The target is a CopC domain-containing protein from Paludibacterium; CopC proteins are known as bacterial copper-binding proteins. The binder is a nanobody of 122 residues. Numbering runs sequentially along each chain as shown.

Target sequence: MPRVPLRQLFGAILLLIAHQTVWAHAHPATMVPAANAAVAAPHEVQMRFTEQLEPALSSIEVSDAQGKKVAGSPSAVDSAAPDTMRRPLPTLATGRYTVKWVAVAKDGHRTHGSYTFNVQ

Starting binder: QVQLQESGGGSVQPGGSLTLSCAASGYTSYIKAAGWFRQAPGKENEGVAAIKFSDGITTYADSVKGRFTISRDNAKDTVYLRMNSLKPEDTAIYYCASLIEGPDGDDVKLYWGQGTQVTVSS

In silico complex, binder last:
């Protein structure tokens, strides 16, 4: 009778569990401006995520090339589209900008990341 | 090391009230936001209420609107959940969660308490 090693069966179970936890996290689906885009000075950063967000625990911050946070109103989750978060912007000078985001899904899972765009 | 400690859980009859507290310690910068999540037996974790510290904006799950109030003590790192008109479906373990900026300023982490049981039954 062929023997199946216990480690091979255990490994398959761990892989299935890991796949389930990945599906529970909010990830960026769209970004306006897009990552690495060169654009005219936008009036906001808009991000749509793969899950609905907890508004008080989710945020977008924008920094200039020197690392200084851009002034303006804080980000907010769109009440009519709870997977979408917007960060209003003042008039931006030409240069590179870094977007840092934190997304907390309704079930409490947290993700975060960053990307850049350029203002012409 | 960051710790969140919930207190104020217990058993009450339907229609009763409880206030949960969450005290934060062991951090070196500031709390950006805090909230309460709950998990009933056999159910997924769900957000109940949250508050953003910068502007005081609050959010609530539809199931608790008008009955629950989240607040903070301005002088302390303590967050409260006042729960009124409690129903049997509010029975769950309630978890405090806090977004805290790390000492480097670039790392914002979500920290969790160990949970406090709320039981609503006749």
């Amino acid at each position: 009778m062929p023997r199946v090693p216990l480690r091979q069966l255990f490994g398959a179970i761990l892989l299935l569990i890991a796949h389930q936890t990945v599906w529970a996290h909010a990830h960026p689906a769209t970004m306006v401006p897009a990552a690495n885009a060169a654009v005219a000075a936008p009036h906001e950063v808009q991000m749509r995520f793969t899950e609905q967000l907890e508004p008080a625990l989710s945020s977008i911050e924008v920094s200039d090339a020197q690392g200084k946070k851009v002034a303006g109103s804080p980000s907010a989750v769109d009440s009519a589209a709870p997977d979408t978060m917007r960060r209003p912007l003042p008039t931006l000078a030409t240069g590179r900008y870094t977007v840092k985001w934190v997304a907390v899904a309704k079930d409490g899972h947290r993700t975060h990341g960053s990307y850049t765009f350029n203002v012409q | 090391q960051v710790q969140l400690q919930e207190s104020g859980g217990g058993s009450v009859q339907p229609g009763g009230s409880l206030t949960l507290s969450c005290a934060a310690s062991g951090y070196t910068s500031y709390i950006k936001a805090a909230g309460w999540f709950r998990q009933a037996p056999g159910k997924e974790n769900e957000g109940v209420a949250a508050i953003k510290f910068s502007d005081g904006i609050t959010t609530y799950a539809d199931s608790v609107k008008g009955r629950f109030t989240i607040s903070r003590d301005n002088a302390k790192d303590t967050v409260y959940l006042r729960m009124n008109s409690l129903k049997p479906e509010d029975t769950a373990i309630y978890y405090c969660a806090s977004l805290i900026e790390g000492p480097d300023g670039d790392d914002v982490k979500l920290y969790w308490g160990q949970g406090t049981q709320v039981t609503v039954s006749s």

Structures and binding effects here all came from computation; nothing was measured in the lab. Each design was built on the best design so far and replaced it only if predicted to bind better.

In the starting model, the nanobody covered a mixed patch of the target. Its greasy part included L57, V102 and V104, and its charged part K100, D107 and R110. From the binder's framework, F37 packed against L57, D107 and G108, the N45 side chain hydrogen-bonded to the backbone of D107, G47 paired backbone to backbone with K106, and W112 sat on G108. In CDR2, K52 lay against A56 and its side chain hydrogen-bonded to the backbone of S75, while T59 rested on P55. In CDR3, L99 packed on L57, D106 formed a salt bridge with K100, V108 met V102 and made a backbone hydrogen bond to R110, and L110 covered V104 and R110.

## K52→M + T59→W + D106→E

Adding K52→M + T59→W + D106→E to the binder should make binding much weaker, according to the prediction. The first two substitutions were in CDR2, the third in CDR3. K52 had bonded to the backbone of S75, T59 had touched P55, and D106 had paired with K100. No reliable model of the new contacts emerged. Methionine cannot replace lysine's charge or its hydrogen bond, which may have contributed, but the three changes cannot be separated.

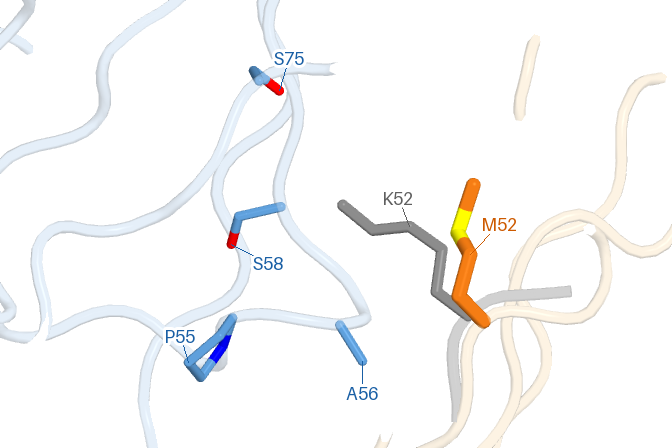
K52→M near target residues P55, A56, S58 and S75, laid onto the earlier pose, with the old side chain gray, the new one orange and the target's residues blue. In every panel, a dashed line is a polar contact in that particular model; only those that persist from model to model count as bonds in the text.

## L99→G

If L99→G went ahead, the best design so far was expected to remain the better binder of the target, by a plain margin. L99, in CDR3, had packed on the target's L57. The variant's own pose was uncertain, but glycine has no side chain to cover a greasy neighbor, so lost packing is a likely reason.

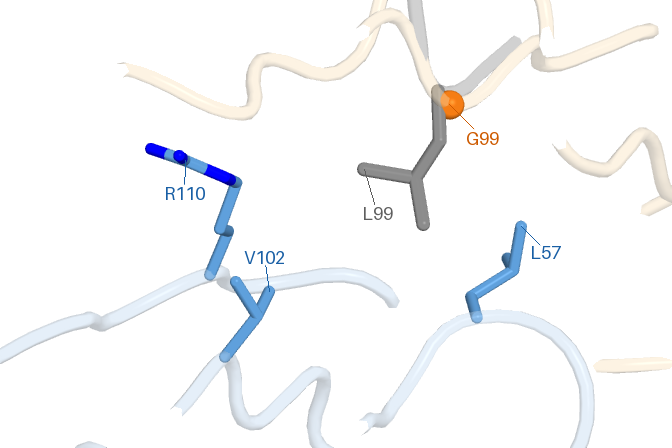
L99→G in CDR3, with target residues L57, V102 and R110.

## A34→K + K52→E + K109→D

It seems from the predictions that the A34→K + K52→E + K109→D variant binds the target far less strongly than the best design so far. A34 in CDR1 had only grazed L57, and K109 in CDR3 had only grazed R110; K52 was the firm contact, on A56 and S75. How the new side chains sat could not be modeled with confidence. Glutamate reverses the charge at 52, a plausible source of trouble, though the other two substitutions may share the blame.

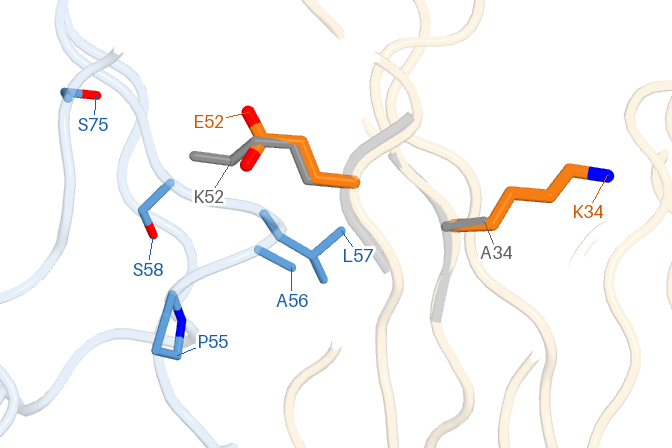
K52→E and A34→K laid onto the earlier pose, with target residues P55, A56, L57, S58 and S75.

## K52→L + I57→P + L99→I

If the binder took on K52→L + I57→P + L99→I, its engagement with the target would likely be badly impaired, by the same kind of computation. K52 had held A56 and the S75 backbone, L99 had packed on L57, and I57 in CDR2 had no steady contact with the target. The variant's contacts stayed unresolved. Leucine is greasy enough to sit near A56 but cannot hydrogen-bond through its side chain, which may explain part of the loss.

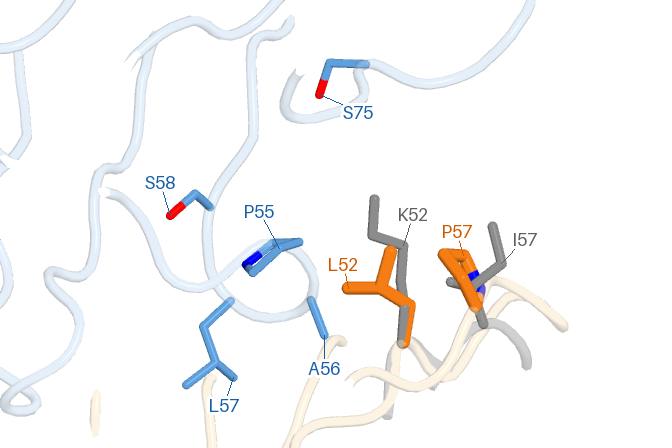
K52→L and I57→P laid onto the earlier pose, with target residues P55, A56, L57, S58 and S75.

## L99→Y

The binder with L99→Y was predicted to underperform the best design so far, plainly but not drastically. The original leucine had packed on the target's L57. Tyrosine is bigger, aromatic and carries a polar hydroxyl, so it may suit this small greasy contact less well. The model did not settle where the ring went.

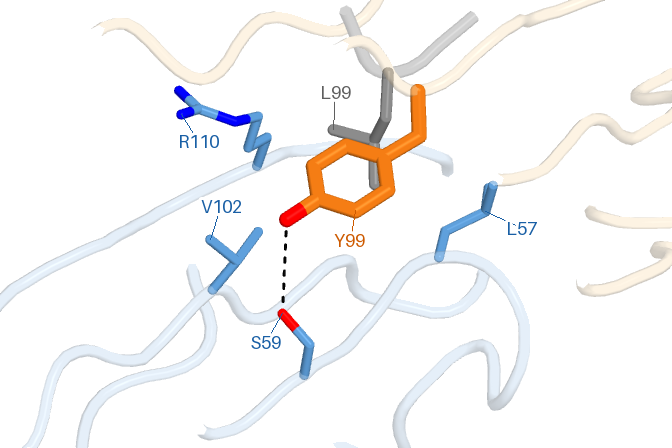
L99→Y in CDR3, with target residues L57, S59, V102 and R110.

## K52→Q

The modeled complex suggested that K52→Q, versus the best design so far, greatly loosens binding to the target. This single substitution tested the CDR2 position that had touched A56 and bonded to the backbone of S75. Glutamine can still hydrogen-bond, but it is shorter than lysine and uncharged. Polarity alone therefore seems not to be enough here, although no dependable pose showed what replaced the old contacts.

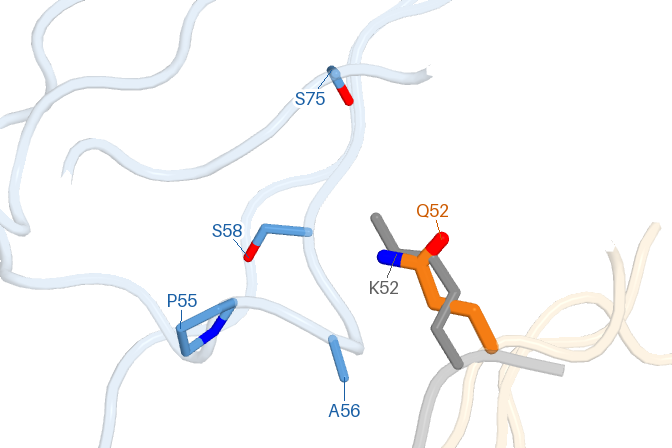
K52→Q in CDR2, with target residues P55, A56, S58 and S75.

## I57→W + L99→F + D107→N

Adding I57→W + L99→F + D107→N to the binder should make binding much weaker, as predicted. Before the change, L99 had packed on L57, D107 in CDR3 had brushed R110, and I57 had no steady partner. Phenylalanine stays greasy but is bulkier than leucine, and tryptophan is larger still, so crowding is possible. The combination hides which substitution mattered, and its contacts could not be assigned.

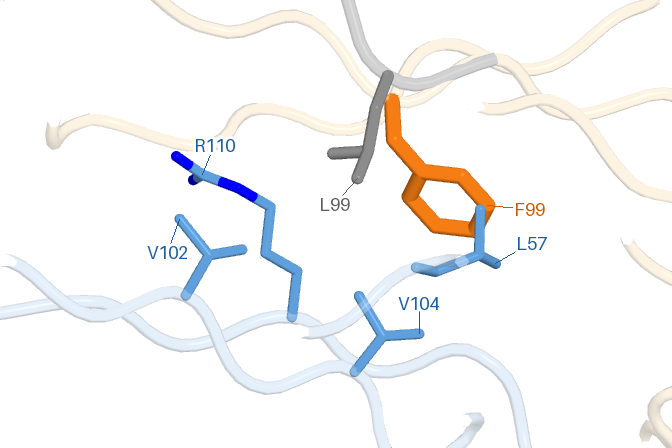
L99→F laid onto the earlier pose, with target residues L57, V102, V104 and R110.

## T59→A

If T59→A went ahead, the best design so far was predicted to outperform it heavily as a binder of the target. T59, near the end of CDR2, had rested on P55. Alanine is smaller and has no hydroxyl, so it probably fills the space beside the proline less well. That modest contact does not fully account for so large a predicted drop, and the new pose was unclear.

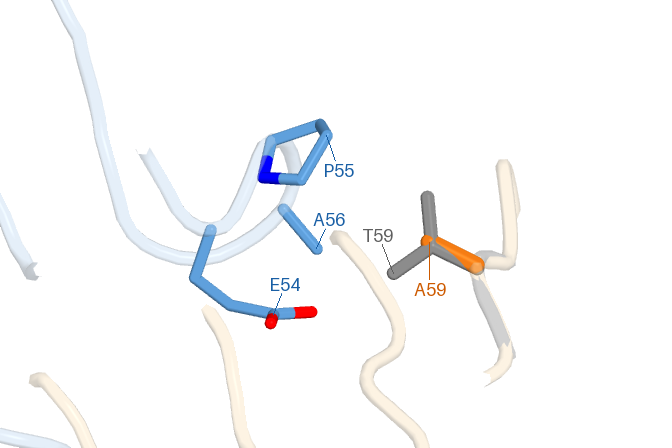
T59→A laid onto the earlier pose, with target residues E54, P55 and A56.

## K109→W

It seems, from the computed result, that the K109→W variant binds the target far less strongly than the best design so far. K109 had made only a marginal contact with R110, itself positively charged, so losing the lysine's charge does not obviously explain the drop. Tryptophan's bulk may be hard to fit into this part of CDR3, but without a trustworthy pose that remains a guess.

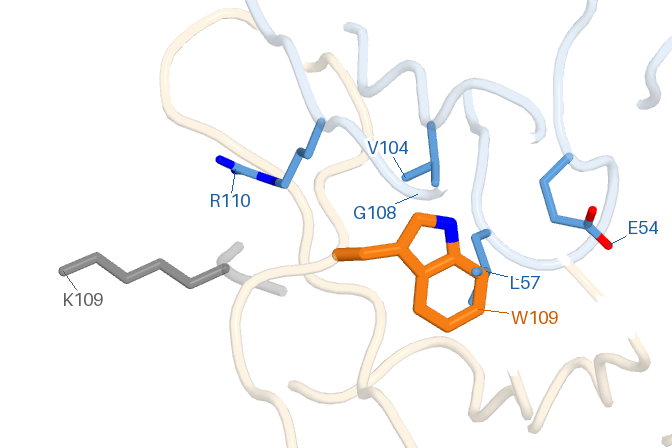
K109→W laid onto the earlier pose, with target residues E54, L57, V104, G108 and R110.

## K52→R

If the binder took on K52→R, its engagement with the target would likely be enhanced, with a large predicted gain. The substitution was carried forward. R52 kept both contacts of the lysine: packing on A56 and a side-chain hydrogen bond to the backbone of S75. Arginine keeps the positive charge and has more hydrogen-bonding groups, which may help, but the unchanged contacts do not explain the size of the gain.

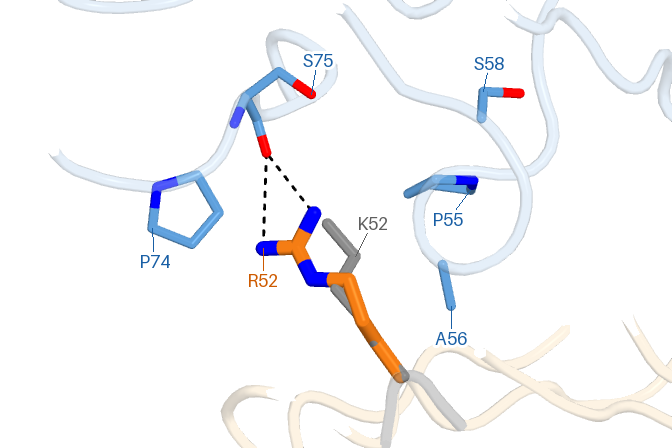
K52→R in CDR2, with target residues P55, A56, S58, P74 and S75.

## I51→L + D55→S + D107→P

The binder with I51→L + D55→S + D107→P was predicted to underperform the best design so far, now the one carrying R52, by a plain margin. In CDR2, L51 still brushed A56, as I51 had, while S55 lost a faint contact with P74. In CDR3, P107 gained packing on H112, and R52 picked up hydrogen bonds to the backbones of P55 and S58. The contacts alone would suggest a gain, so they do not explain the result. Proline's rigidity may have carried a cost.

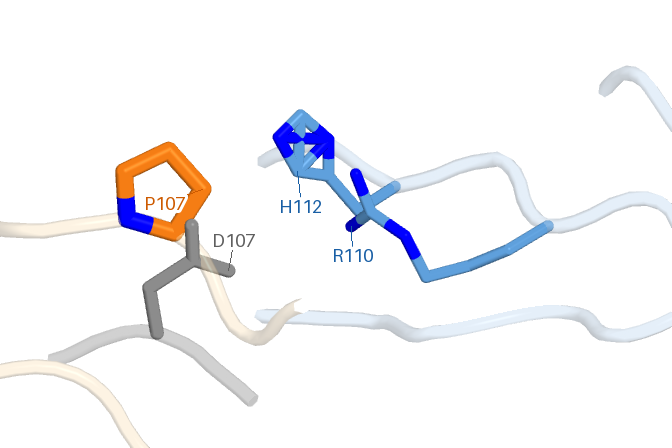
D107→P in CDR3, with target residues R110 and H112.

## R52→L

The modeled complex suggested that R52→L, versus the best design so far, greatly loosens binding to the target. Here leucine was tested at position 52 by itself. It is uncharged and cannot make the side-chain hydrogen bond to the S75 backbone that arginine had made, a likely reason for the loss. Its own contacts remained uncertain.

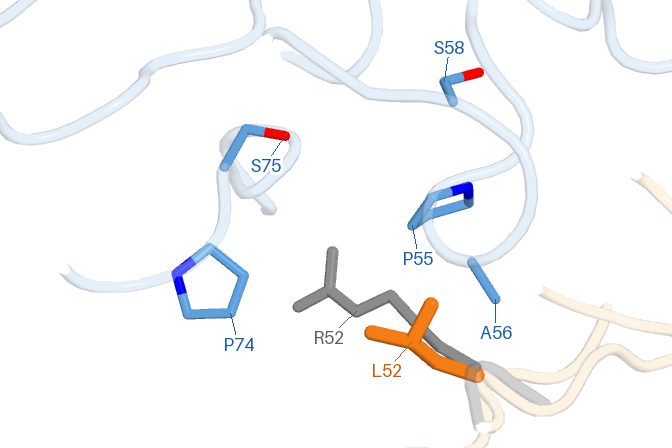
R52→L laid onto the earlier pose, with target residues P55, A56, S58, P74 and S75.

## R52→Y + D107→L + V108→T

Adding R52→Y + D107→L + V108→T to the binder should make binding much weaker, the predictions indicated. R52 had held A56 and S75, V108 had packed on V102 while its backbone bonded to R110, and D107 had no steady contact. Tyrosine has a hydroxyl but no positive charge, which may have hurt at 52. The shares of the two CDR3 substitutions are unknown, and no firm pose was available.

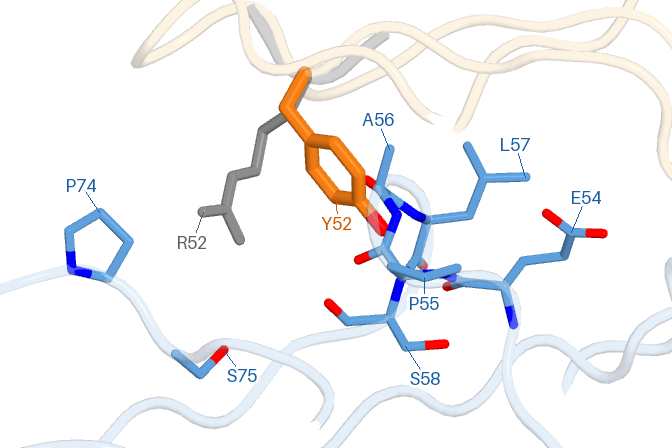
R52→Y laid onto the earlier pose, with target residues E54, P55, A56, L57, S58, P74 and S75.

## I51→M + L99→F + K109→A

If I51→M + L99→F + K109→A went ahead, the best design so far was expected to stay the much better binder of the target. L99 had the only solid contact of the three, on L57; I51 and K109 had merely grazed A56 and R110. Phenylalanine's extra bulk may again have fitted poorly against L57, but it was not tested alone, and the new contacts were not resolved.

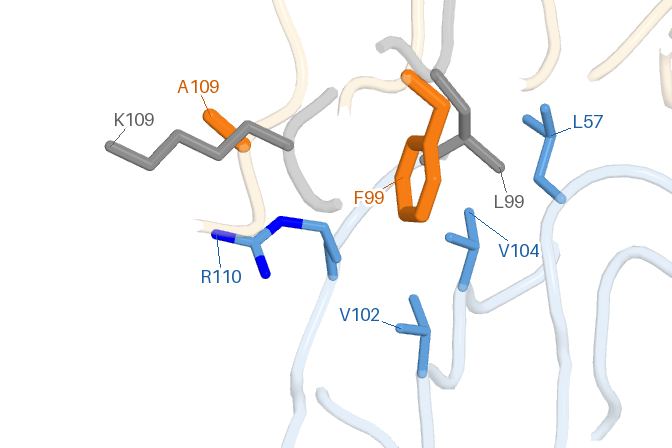
L99→F and K109→A in CDR3, with target residues L57, V102, V104 and R110.

## A34→M + I57→L + V108→A

It seems from the predictions that the A34→M + I57→L + V108→A variant binds the target more strongly than the best design so far, by a plain margin. All three substitutions were carried forward. A108 lost the packing on V102 but kept the backbone hydrogen bond to R110, which does not depend on the side chain. M34 lost a faint touch on L57, and L57 of the binder still grazed the target's A56. Nothing in these contacts explains the gain, and no single substitution can be credited.

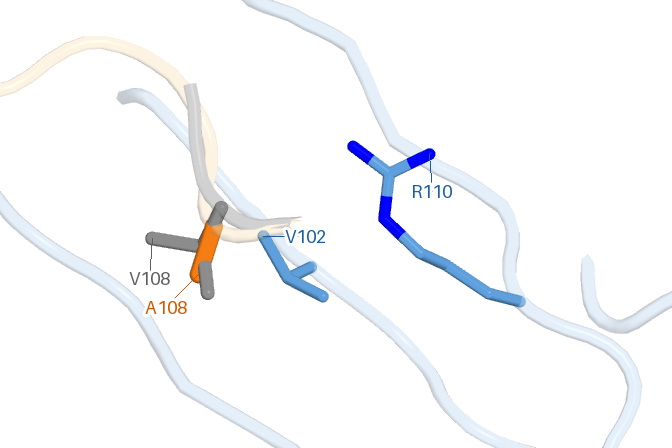
V108→A in CDR3, with target residues V102 and R110.

## K32→R + R52→L + L57→R

If the binder took on K32→R + R52→L + L57→R, its engagement with the target would likely be severely impaired, by prediction. K32 in CDR1 had brushed S59, the binder's L57 had brushed A56, and R52 had its usual hold on A56 and S75. Losing arginine's charge and hydrogen bond at 52 is a likely contributor, since leucine there was also predicted to do badly alone. The other two effects are unknown, as is the new pose.

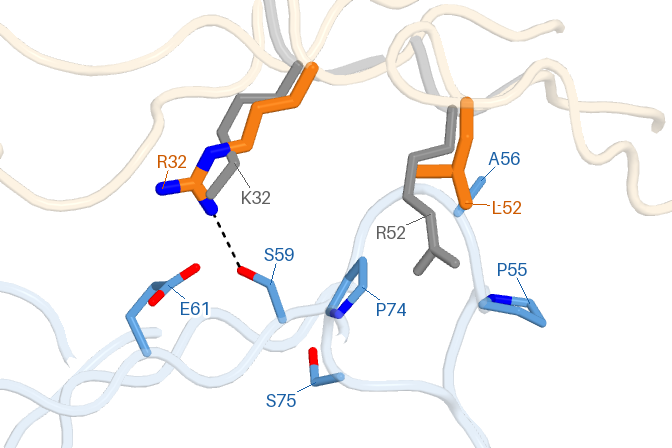
R52→L and K32→R, with target residues P55, A56, S59, E61, P74 and S75.

## F53→Y

The binder with F53→Y was predicted to match the best design so far, so the substitution was not carried forward. Position 53, in CDR2, had no steady contact with the target before or after. Tyrosine is phenylalanine plus a hydroxyl, and with no target residue nearby that small addition probably had little to act on.

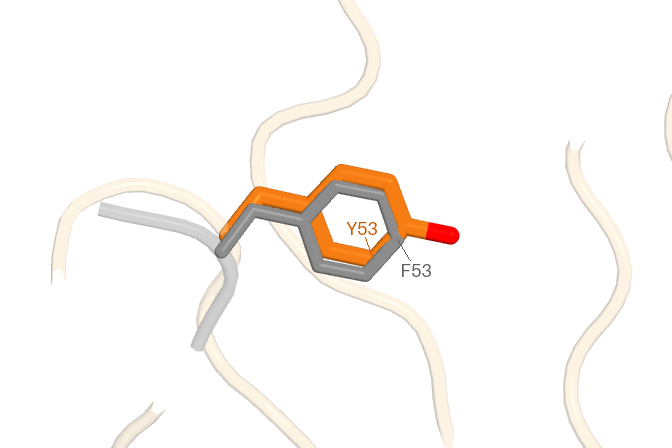
F53→Y in CDR2, with no target residue close enough to be drawn.

## R52→W + D106→Y + D107→E

The modeled complex suggested that R52→W + D106→Y + D107→E, versus the best design so far, greatly loosens binding to the target. R52 had held A56 and S75, D106 had its salt bridge with K100, and D107 had lightly touched several residues from K100 to G113. Neither tryptophan nor tyrosine carries a charge to replace those lost at 52 and 106, a plausible cause. The separate effects, and the variant's contacts, stayed unresolved.

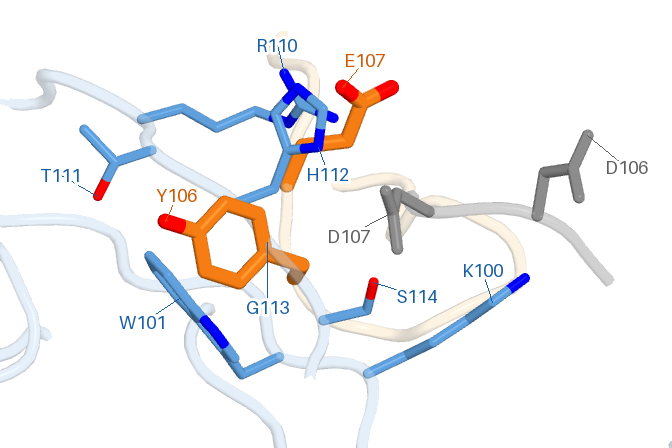
D107→E and D106→Y laid onto the earlier pose, with target residues K100, W101, R110, T111, H112, G113 and S114.

## The best design and what the target wants

The best design overall carried A34→M + K52→R + I57→L + V108→A, and was predicted to bind far better than the starting binder.

Final binder: QVQLQESGGGSVQPGGSLTLSCAASGYTSYIKAMGWFRQAPGKENEGVAAIRFSDGLTTYADSVKGRFTISRDNAKDTVYLRMNSLKPEDTAIYYCASLIEGPDGDDAKLYWGQGTQVTVSS

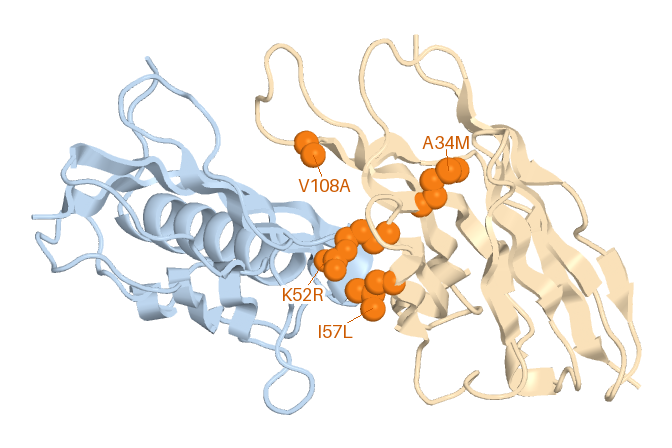
The whole final complex, with the target pale blue, the binder pale orange and the side chains that differ from the start as orange spheres.

The predictions favor a long, positively charged side chain at binder position 52, beside A56 and the backbone of S75. Arginine did best and lysine came next. Glutamine and leucine were each predicted to be much worse alone, and methionine, glutamate, tyrosine and tryptophan appeared only in combinations that lost.

At 99, against the target's L57, leucine is favored. Glycine and tyrosine were predicted to be worse alone; isoleucine and phenylalanine were tried only alongside other changes. At 59, threonine against P55 is worth keeping, since alanine alone was costly. Tryptophan at 109 is best avoided, even though the lysine there touches little.

An acid at 106 suits K100, though its replacements were never isolated. Alanine is tolerated at 108 within a winning combination, where the backbone bond to R110 survived. Changes at 107 always came in losing combinations, so caution is sensible there, not certainty. The framework contacts from F37, N45, G47 and W112 were never varied; keeping them is the conservative choice.